Side-chain substitutions in a minibinder against a bacterial response regulator

Target, a bacterial response regulator: MEKKRILIIDDEATFTRMVRLNLEKTGKYEVREENRGRRGAAAARDFKPHLIFLDVIMPDADGGEVAAHIQADNRLKNVPIVFLTATVSKREVGDTGGMRGGLFFLAKPVTLEQLEACIARHLPDAPASAGAPDAPSPDQASEGHPPAASQ

Starting minibinder, 87 residues: GPTAEEVVRAVAEEMVEDPEERAKIIRDLVEALKTAGTYRERIEKLDEKFEELVAIGPPELLTEIQVAKEVKRRFKILLEEEERRRQ

Predicted structure:
């Protein structure tokens, strides 16, 4: 199974390192860290992520500016961006995140479980046309026989 | 201004639901800050603490790293306010 590519943009290298190591340990993800907000769009162009976790507040750029730069690139405009914020509480967006002002937010602190749930929410397991070979057959070549109701 | 313990406790109480985990984080960060009197010294001690937590490495430390980052952010704000008042 091809790994999902996750880019995490946050100025705290300790946090991004720990997120990367923990996500990659699952075997499901390839993760790239970017610790400078101004480099976020370039990192996304180079890595071609399937999803971006993006810190809202960084010393060199705010997350909204970084997201706008990423979304200005036609190749990246459809990549989901999940904002990570300590300034919006879990009461405001819920434990699994939520939409606010047209943007999706996940409130810090985040656990590994919450990050994976967020990835699954935005990246279902059916790979799209991005070099996708053959999806599992609709007829489920294995035991996917029709419901017994026809028999 | 607020003490280092007051800031650490306020942040941890807002961010960490589990009382046992919260207490451990508060103890660890307050200990790291116990010799730092100024806001600038507290920021420096938190940077040292970040390096320590990375060196340990287990995933359960993600929450403490996030709490420490928010504590550091609050000390930066307090430092900026203190520097403005000297004008």
């Amino acid at each position: 199974m091809e790994k999902k590519r996750i880019l995490i943009i946050d100025d705290e290298a300790t946090f991004t390192r720990m997120v990367r190591l923990n996500l990659e340990k699952t075997g499901k993800y390839e993760v790239r860290e970017e610790n400078r907000g101004r480099r976020g769009a370039a990192a996304a162009r180079d890595f071609k992520p399937h999803l971006i976790f993006l810190d809202v507040i960084m010393p060199d750029a705010d997350g909204g500016e970084v997201a706008a730069h990423i979304q200005a690139d036609n190749r990246l405009k459809n990549v989901p961006i999940v904002f990570l914020t300590a300034t919006v509480s879990k009461r405001e967006v819920g434990d699994t995140g939520g939409m606010r002002g047209g943007l999706f937010f996940l409130a810090k602190p985040v656990t590994l479980e919450q990050l994976e749930a967020c990835i699954a929410r935005h990246l279902p397991d059916a790979p799209a046309s991005a070099g996708a070979p053959d999806a599992p057959s609709p007829d489920q070549a294995s035991e996917g026989h029709p419901p017994a109701a026809s028999q | 201004g607020p003490t280092a313990e007051e800031v650490v406790r306020a942040v941890a109480e807002e961010m960490v639901e589990d009382p046992e985990e919260r207490a451990k984080i508060i103890r660890d960060l307050v200990e790291a800050l116990k010799t730092a009197g100024t806001y600038r010294e507290r920021i420096e001690k938190l940077d040292e603490k970040f390096e320590e937590l990375v060196a340990i490495g287990p995933p359960e430390l993600l929450t403490e790293i996030q709490v420490a980052k928010e504590v550091k952010r609050r000390f930066k704000i307090l430092l900026e306010e203190e520097e403005r008042r000297r004008q």

The target site combines a nonpolar surface (helical F15, M18, V19 and L112, with loop residues P109 and V110) and an acidic cluster (D10, D11, E12 and D55). The binder meets it mainly through helix 4, where L62, T63, I65 and Q66 cover nonpolar residues and K69 forms salt bridges with the aspartates.

All structures and outcomes here are computed, and none has been confirmed by experiment. Each mutant carries substitutions in the binder and is compared with the parent sequence, meaning the best design up to that point.

What does T63I do in helix 4?

Prediction: The substitution is neutral, and the parent sequence stays. T63 rests against target P109, and the larger isoleucine also reaches target T111. A like-charge approach between binder E17 and target D95 disappears too, but these changes bring no clear gain.

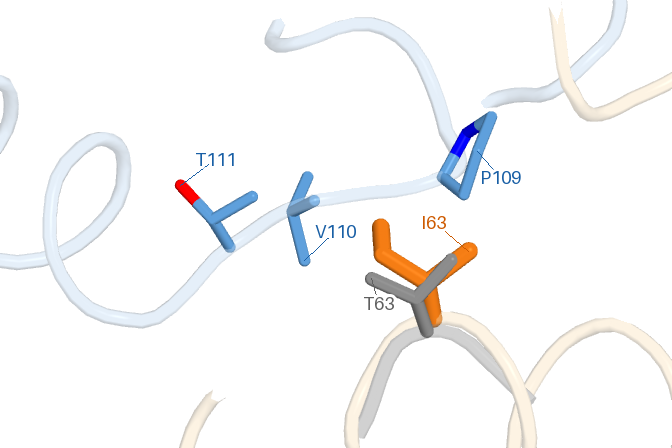
T63I beside target P109, V110 and T111, with the old side chain gray, the new one orange and target residues blue. The close-ups each come from a single predicted structure, whose polar contacts are dashed; the text goes by what most predictions agree on, which may be fewer bonds.

How does the mutant with F50L and L62Y fare?

Prediction: The calculation disfavors it. In the parent sequence, F50 of helix 3 lies against target E12 and T14, and L62 against target F15, M18 and V19. The mutant cannot be placed reliably, so its contacts are unknown. Tyrosine may suit that nonpolar patch poorly, although neither substitution is isolated here.

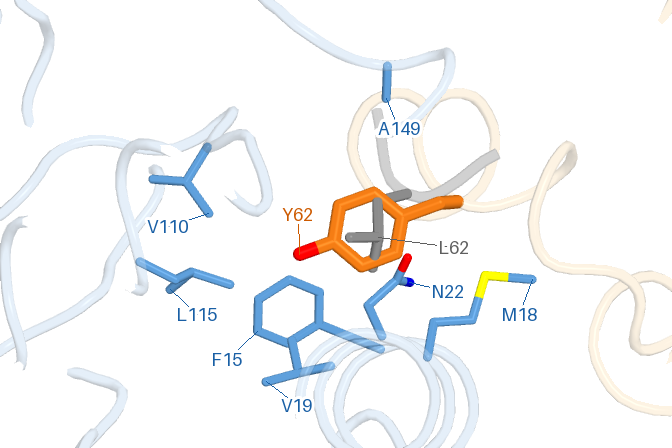
L62Y among target residues including F15, M18, V19 and N22.

What follows from G57L, in the loop before helix 4?

Prediction: It is strongly deleterious. G57 only grazes target M18, and with leucine there the complex has no dependable arrangement. Glycine needs little room and allows unusual backbone angles, either of which may matter in this loop.

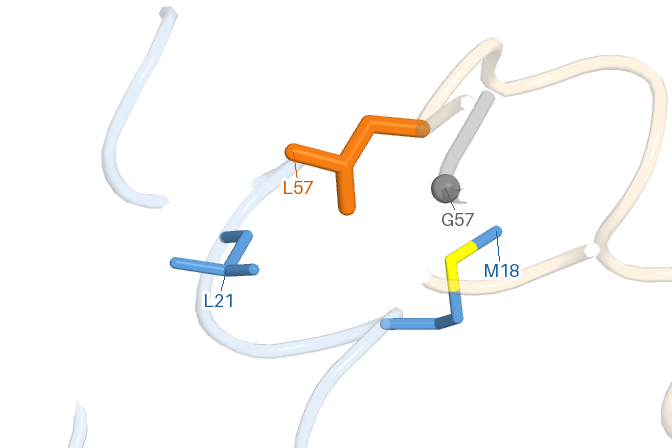
G57L near target M18 and L21.

What happens when G57V is paired with T63A?

Prediction: The pair is expected to destabilize the complex greatly. The parent's contacts, G57 lightly with target M18 and T63 with target P109, cannot be followed in the mutant's uncertain structure. Branched valine could strain the loop and alanine offers less packing surface, but their shares are unknown.

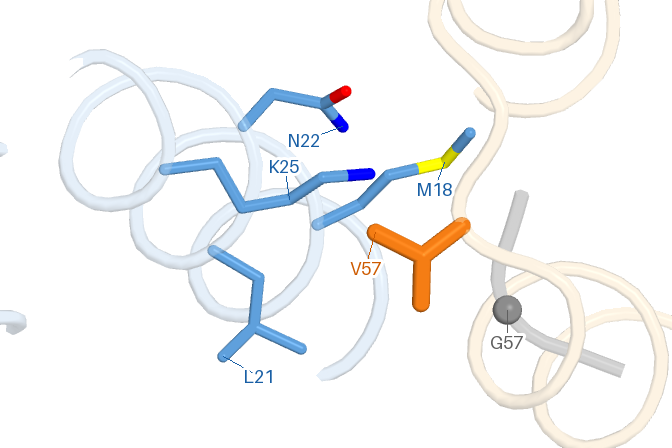
G57V with target M18, L21, N22 and K25.

How do L62V and Q66M together affect the complex?

Prediction: They are strongly disfavored, and no trustworthy placement emerges. Q66 normally sits against target F15 and P109 and hydrogen bonds to the backbone of target V110. Methionine lacks the amide for that bond, while valine has less reach than L62 toward target F15, M18 and V19. Either could contribute.

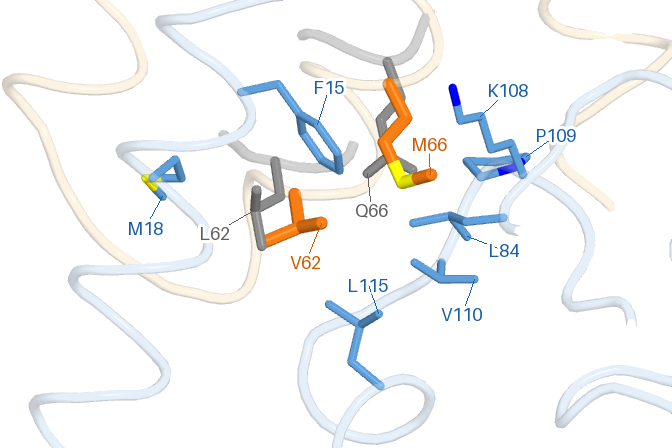
Q66M and L62V with target residues including F15, M18, P109 and V110.

What is the effect of F50Y with P59L?

Prediction: This mutant is deleterious. F50Y adds a hydroxyl to the ring beside target E12 and T14, and P59L replaces a helix 4 residue that touches target N22. Proline often suits the start of a helix, so losing it may matter, but the mutant's position is too uncertain to show a cause.

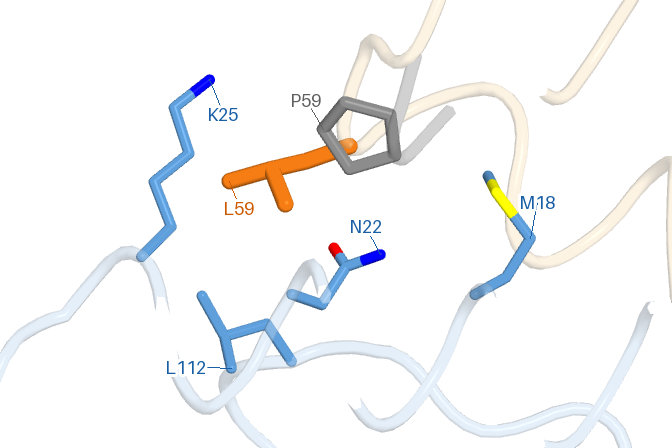
P59L near target M18, N22, K25 and L112.

What comes of combining G57I and P59H?

Prediction: The calculation strongly disfavors the combination. Larger side chains replace G57 near target M18 and P59 against target N22, and the new contacts cannot be assigned. Disturbance of the turn into helix 4 is a plausible reason.

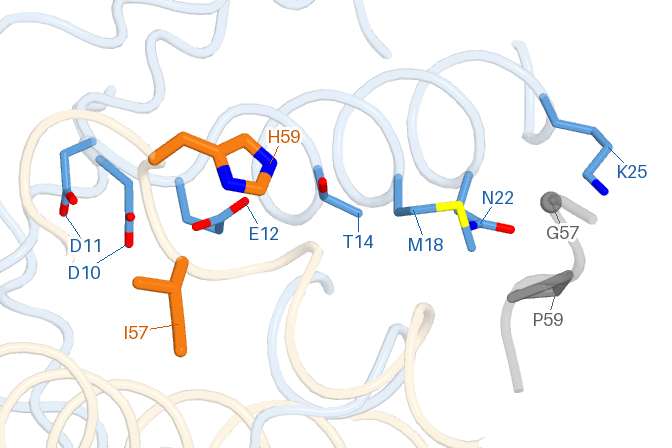
P59H and G57I laid onto the parent's pose, with target residues including M18, N22 and K25.

What does P58A do in the same loop?

Prediction: It is beneficial, and this mutant becomes the parent sequence. P58 brushes target M18, whereas alanine brushes both M18 and N22. Binder L62 meanwhile loses its packing against target M18. These contacts do not explain the gain, though a less constrained loop might.

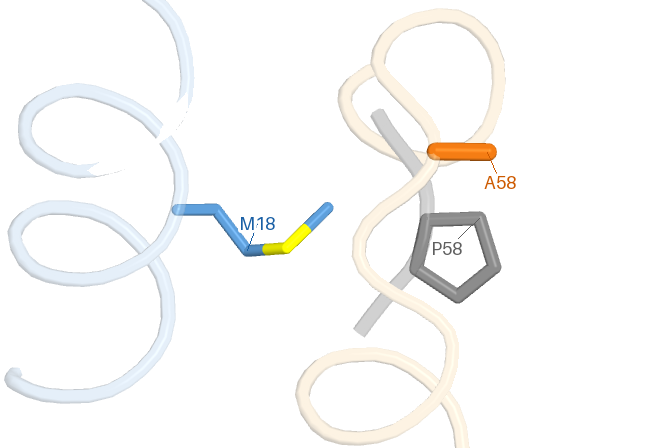
P58A beside target M18.

How does the complex respond to V71A in helix 4?

Prediction: The effect is neutral, and V71 is retained. Neither side chain makes a lasting contact with the target, which probably explains why trimming it matters little.

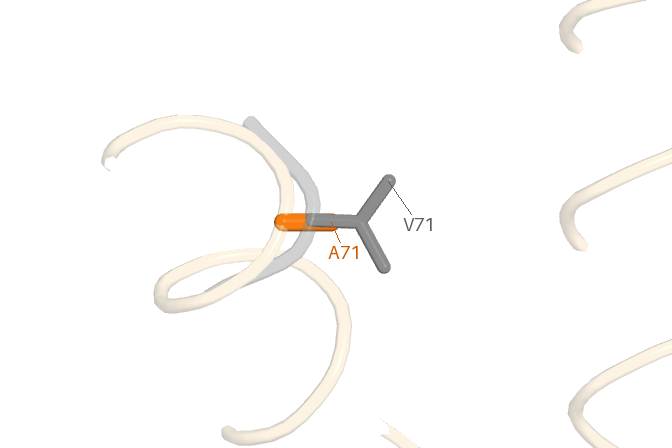
V71A, with no target residue close enough to be drawn.

What do T63V and Q66I do together?

Prediction: A large destabilization is computed, with no reliable binding geometry. Valine is close in size to T63, which meets target P109. Isoleucine, however, cannot reproduce the side-chain hydrogen bond from Q66 to the target V110 backbone. That loss is a reasonable suspect, though Q66 is not changed alone.

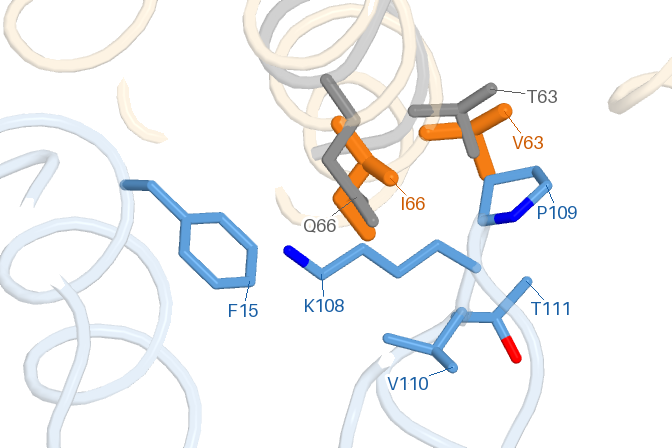
Q66I and T63V with target F15, K108, P109, V110 and T111.

What results from F50L combined with T63I?

Prediction: The pair is strongly favored and joins P58A in the parent sequence. L50 keeps the contact of F50 with target T14, and I63 adds target T111 to P109. Binder L62 regains target M18 and gains L112, while binder P59 eases away from target N22 and L112. The like-charge approach of binder E17 to target D95 also goes.

Helix 4 may now sit better on the nonpolar surface. Since T63I alone is neutral before P58A, and F50L is not tested alone, neither can take sole credit.

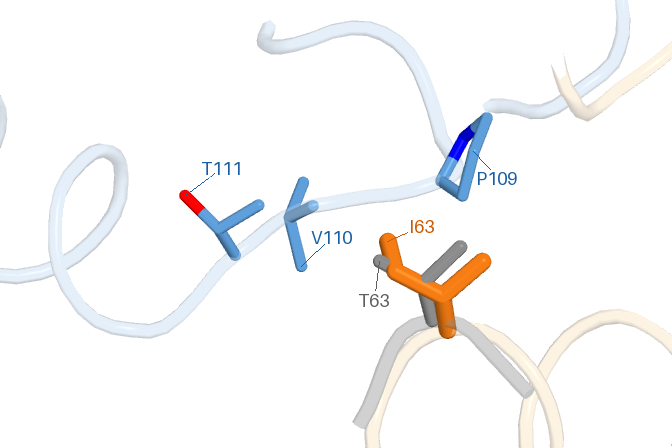
T63I against target P109, V110 and T111.

What is the effect of K34G in helix 2?

Prediction: It is neutral and is not carried forward. Neither lysine nor glycine steadily engages the target from here. A salt bridge appears elsewhere, between binder E51 and target R17, without evident benefit.

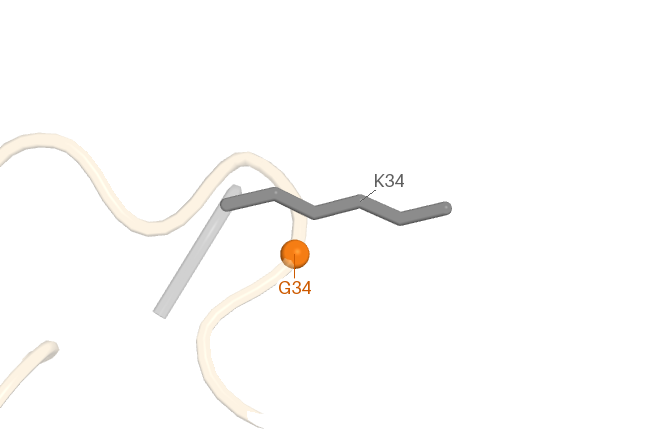
K34G, with no target residue near enough to show.

How does L62W fare?

Prediction: Tryptophan here is strongly deleterious. L62 now nestles among target F15, M18, V19, T111 and L112, whereas the mutant finds no convincing fit. The indole ring is probably too bulky for a space that leucine already fills.

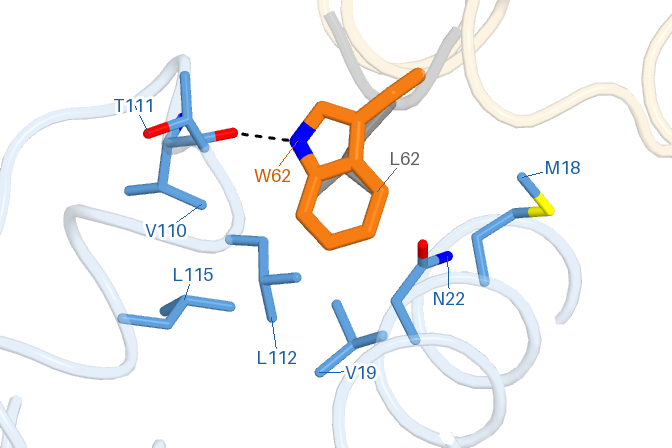
L62W among target residues including M18, V19, T111 and L112.

What happens with P59Y and L62F?

Prediction: The calculation strongly disfavors this mutant and leaves its placement unresolved. P59 only skims target N22 and L112, while L62 occupies the patch around target F15, M18 and V19. Crowding by either new ring is possible. Together with the tyrosine, valine and tryptophan mutants, this suggests that position 62 depends on leucine's shape as well as its nonpolar character.

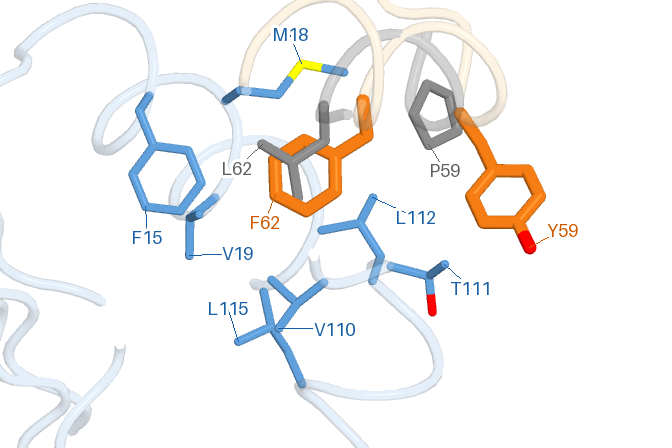
L62F and P59Y with target residues including F15, M18, V19 and L112.

What does L50Q do in helix 3?

Prediction: It is deleterious, so L50 stays. Glutamine preserves the packing with target T14 and adds a hydrogen bond to it. Binder P59 gains target N22 and L112, and binder I65 gains target T14, but L62 loses target L112 and Q66 loses its packing with target V110. The new bond may not repay that rearrangement or the cost of taking an amide out of water.

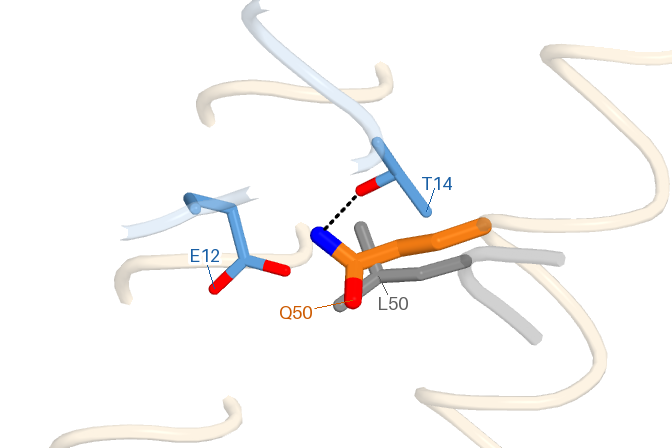
L50Q beside target E12 and T14.

What follows from G57S together with K72E?

Prediction: The pair is expected to destabilize the complex severely. G57 lightly contacts target M18 and N22, and K72 of helix 4 forms a salt bridge with target E12, but neither replacement holds a steady contact. The binder shifts, with V54 leaving target R17 and M18 and L62 leaving target V19. Charge repulsion and an altered loop could both be responsible.

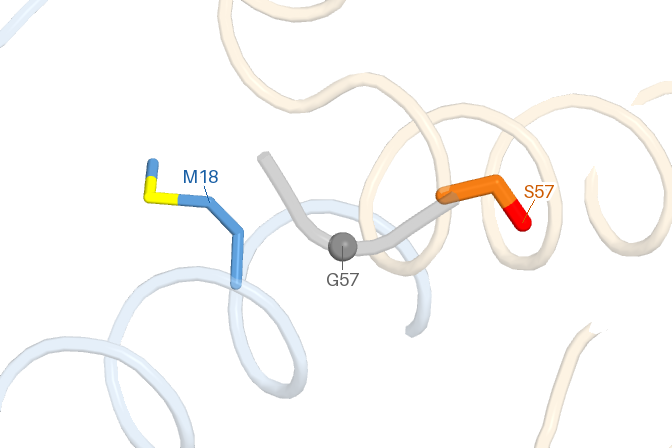
G57S near target M18.

The best design overall carries F50L, P58A and T63I, and the calculation strongly favors it over the start: GPTAEEVVRAVAEEMVEDPEERAKIIRDLVEALKTAGTYRERIEKLDEKLEELVAIGAPELLIEIQVAKEVKRRFKILLEEEERRRQ

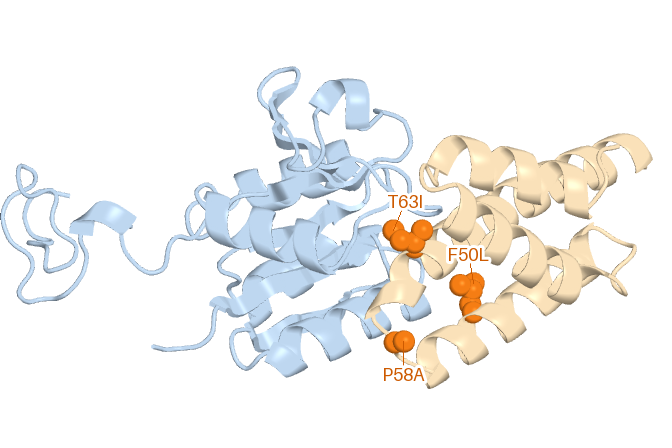
The whole final complex, with the target pale blue, the binder pale orange and side chains that differ from the start as orange spheres.

For this target, the predictions favor a binder that covers the nonpolar surface with medium-sized aliphatic side chains. On helix 4, these are L62 in the patch around target F15, M18, V19 and L112, I65 on target F15 and M18, and I63 on target P109 and T111. From helix 3, V54 meets target T14, R17 and M18, and leucine is preferred to glutamine at position 50, beside target T14. The modelled polar anchors are the Q66 amide at the target V110 backbone, K69 at target D10, D11 and D55, and K72 at target E12.

In the binder loop, the predictions favor glycine at 57 and alanine at 58. They argue most directly against leucine at 57, tryptophan at 62 and glutamine at 50. Other replacements of G57 or L62, replacements of P59 or Q66, and charge reversal at K72 are also disfavored, though that evidence comes only from paired substitutions.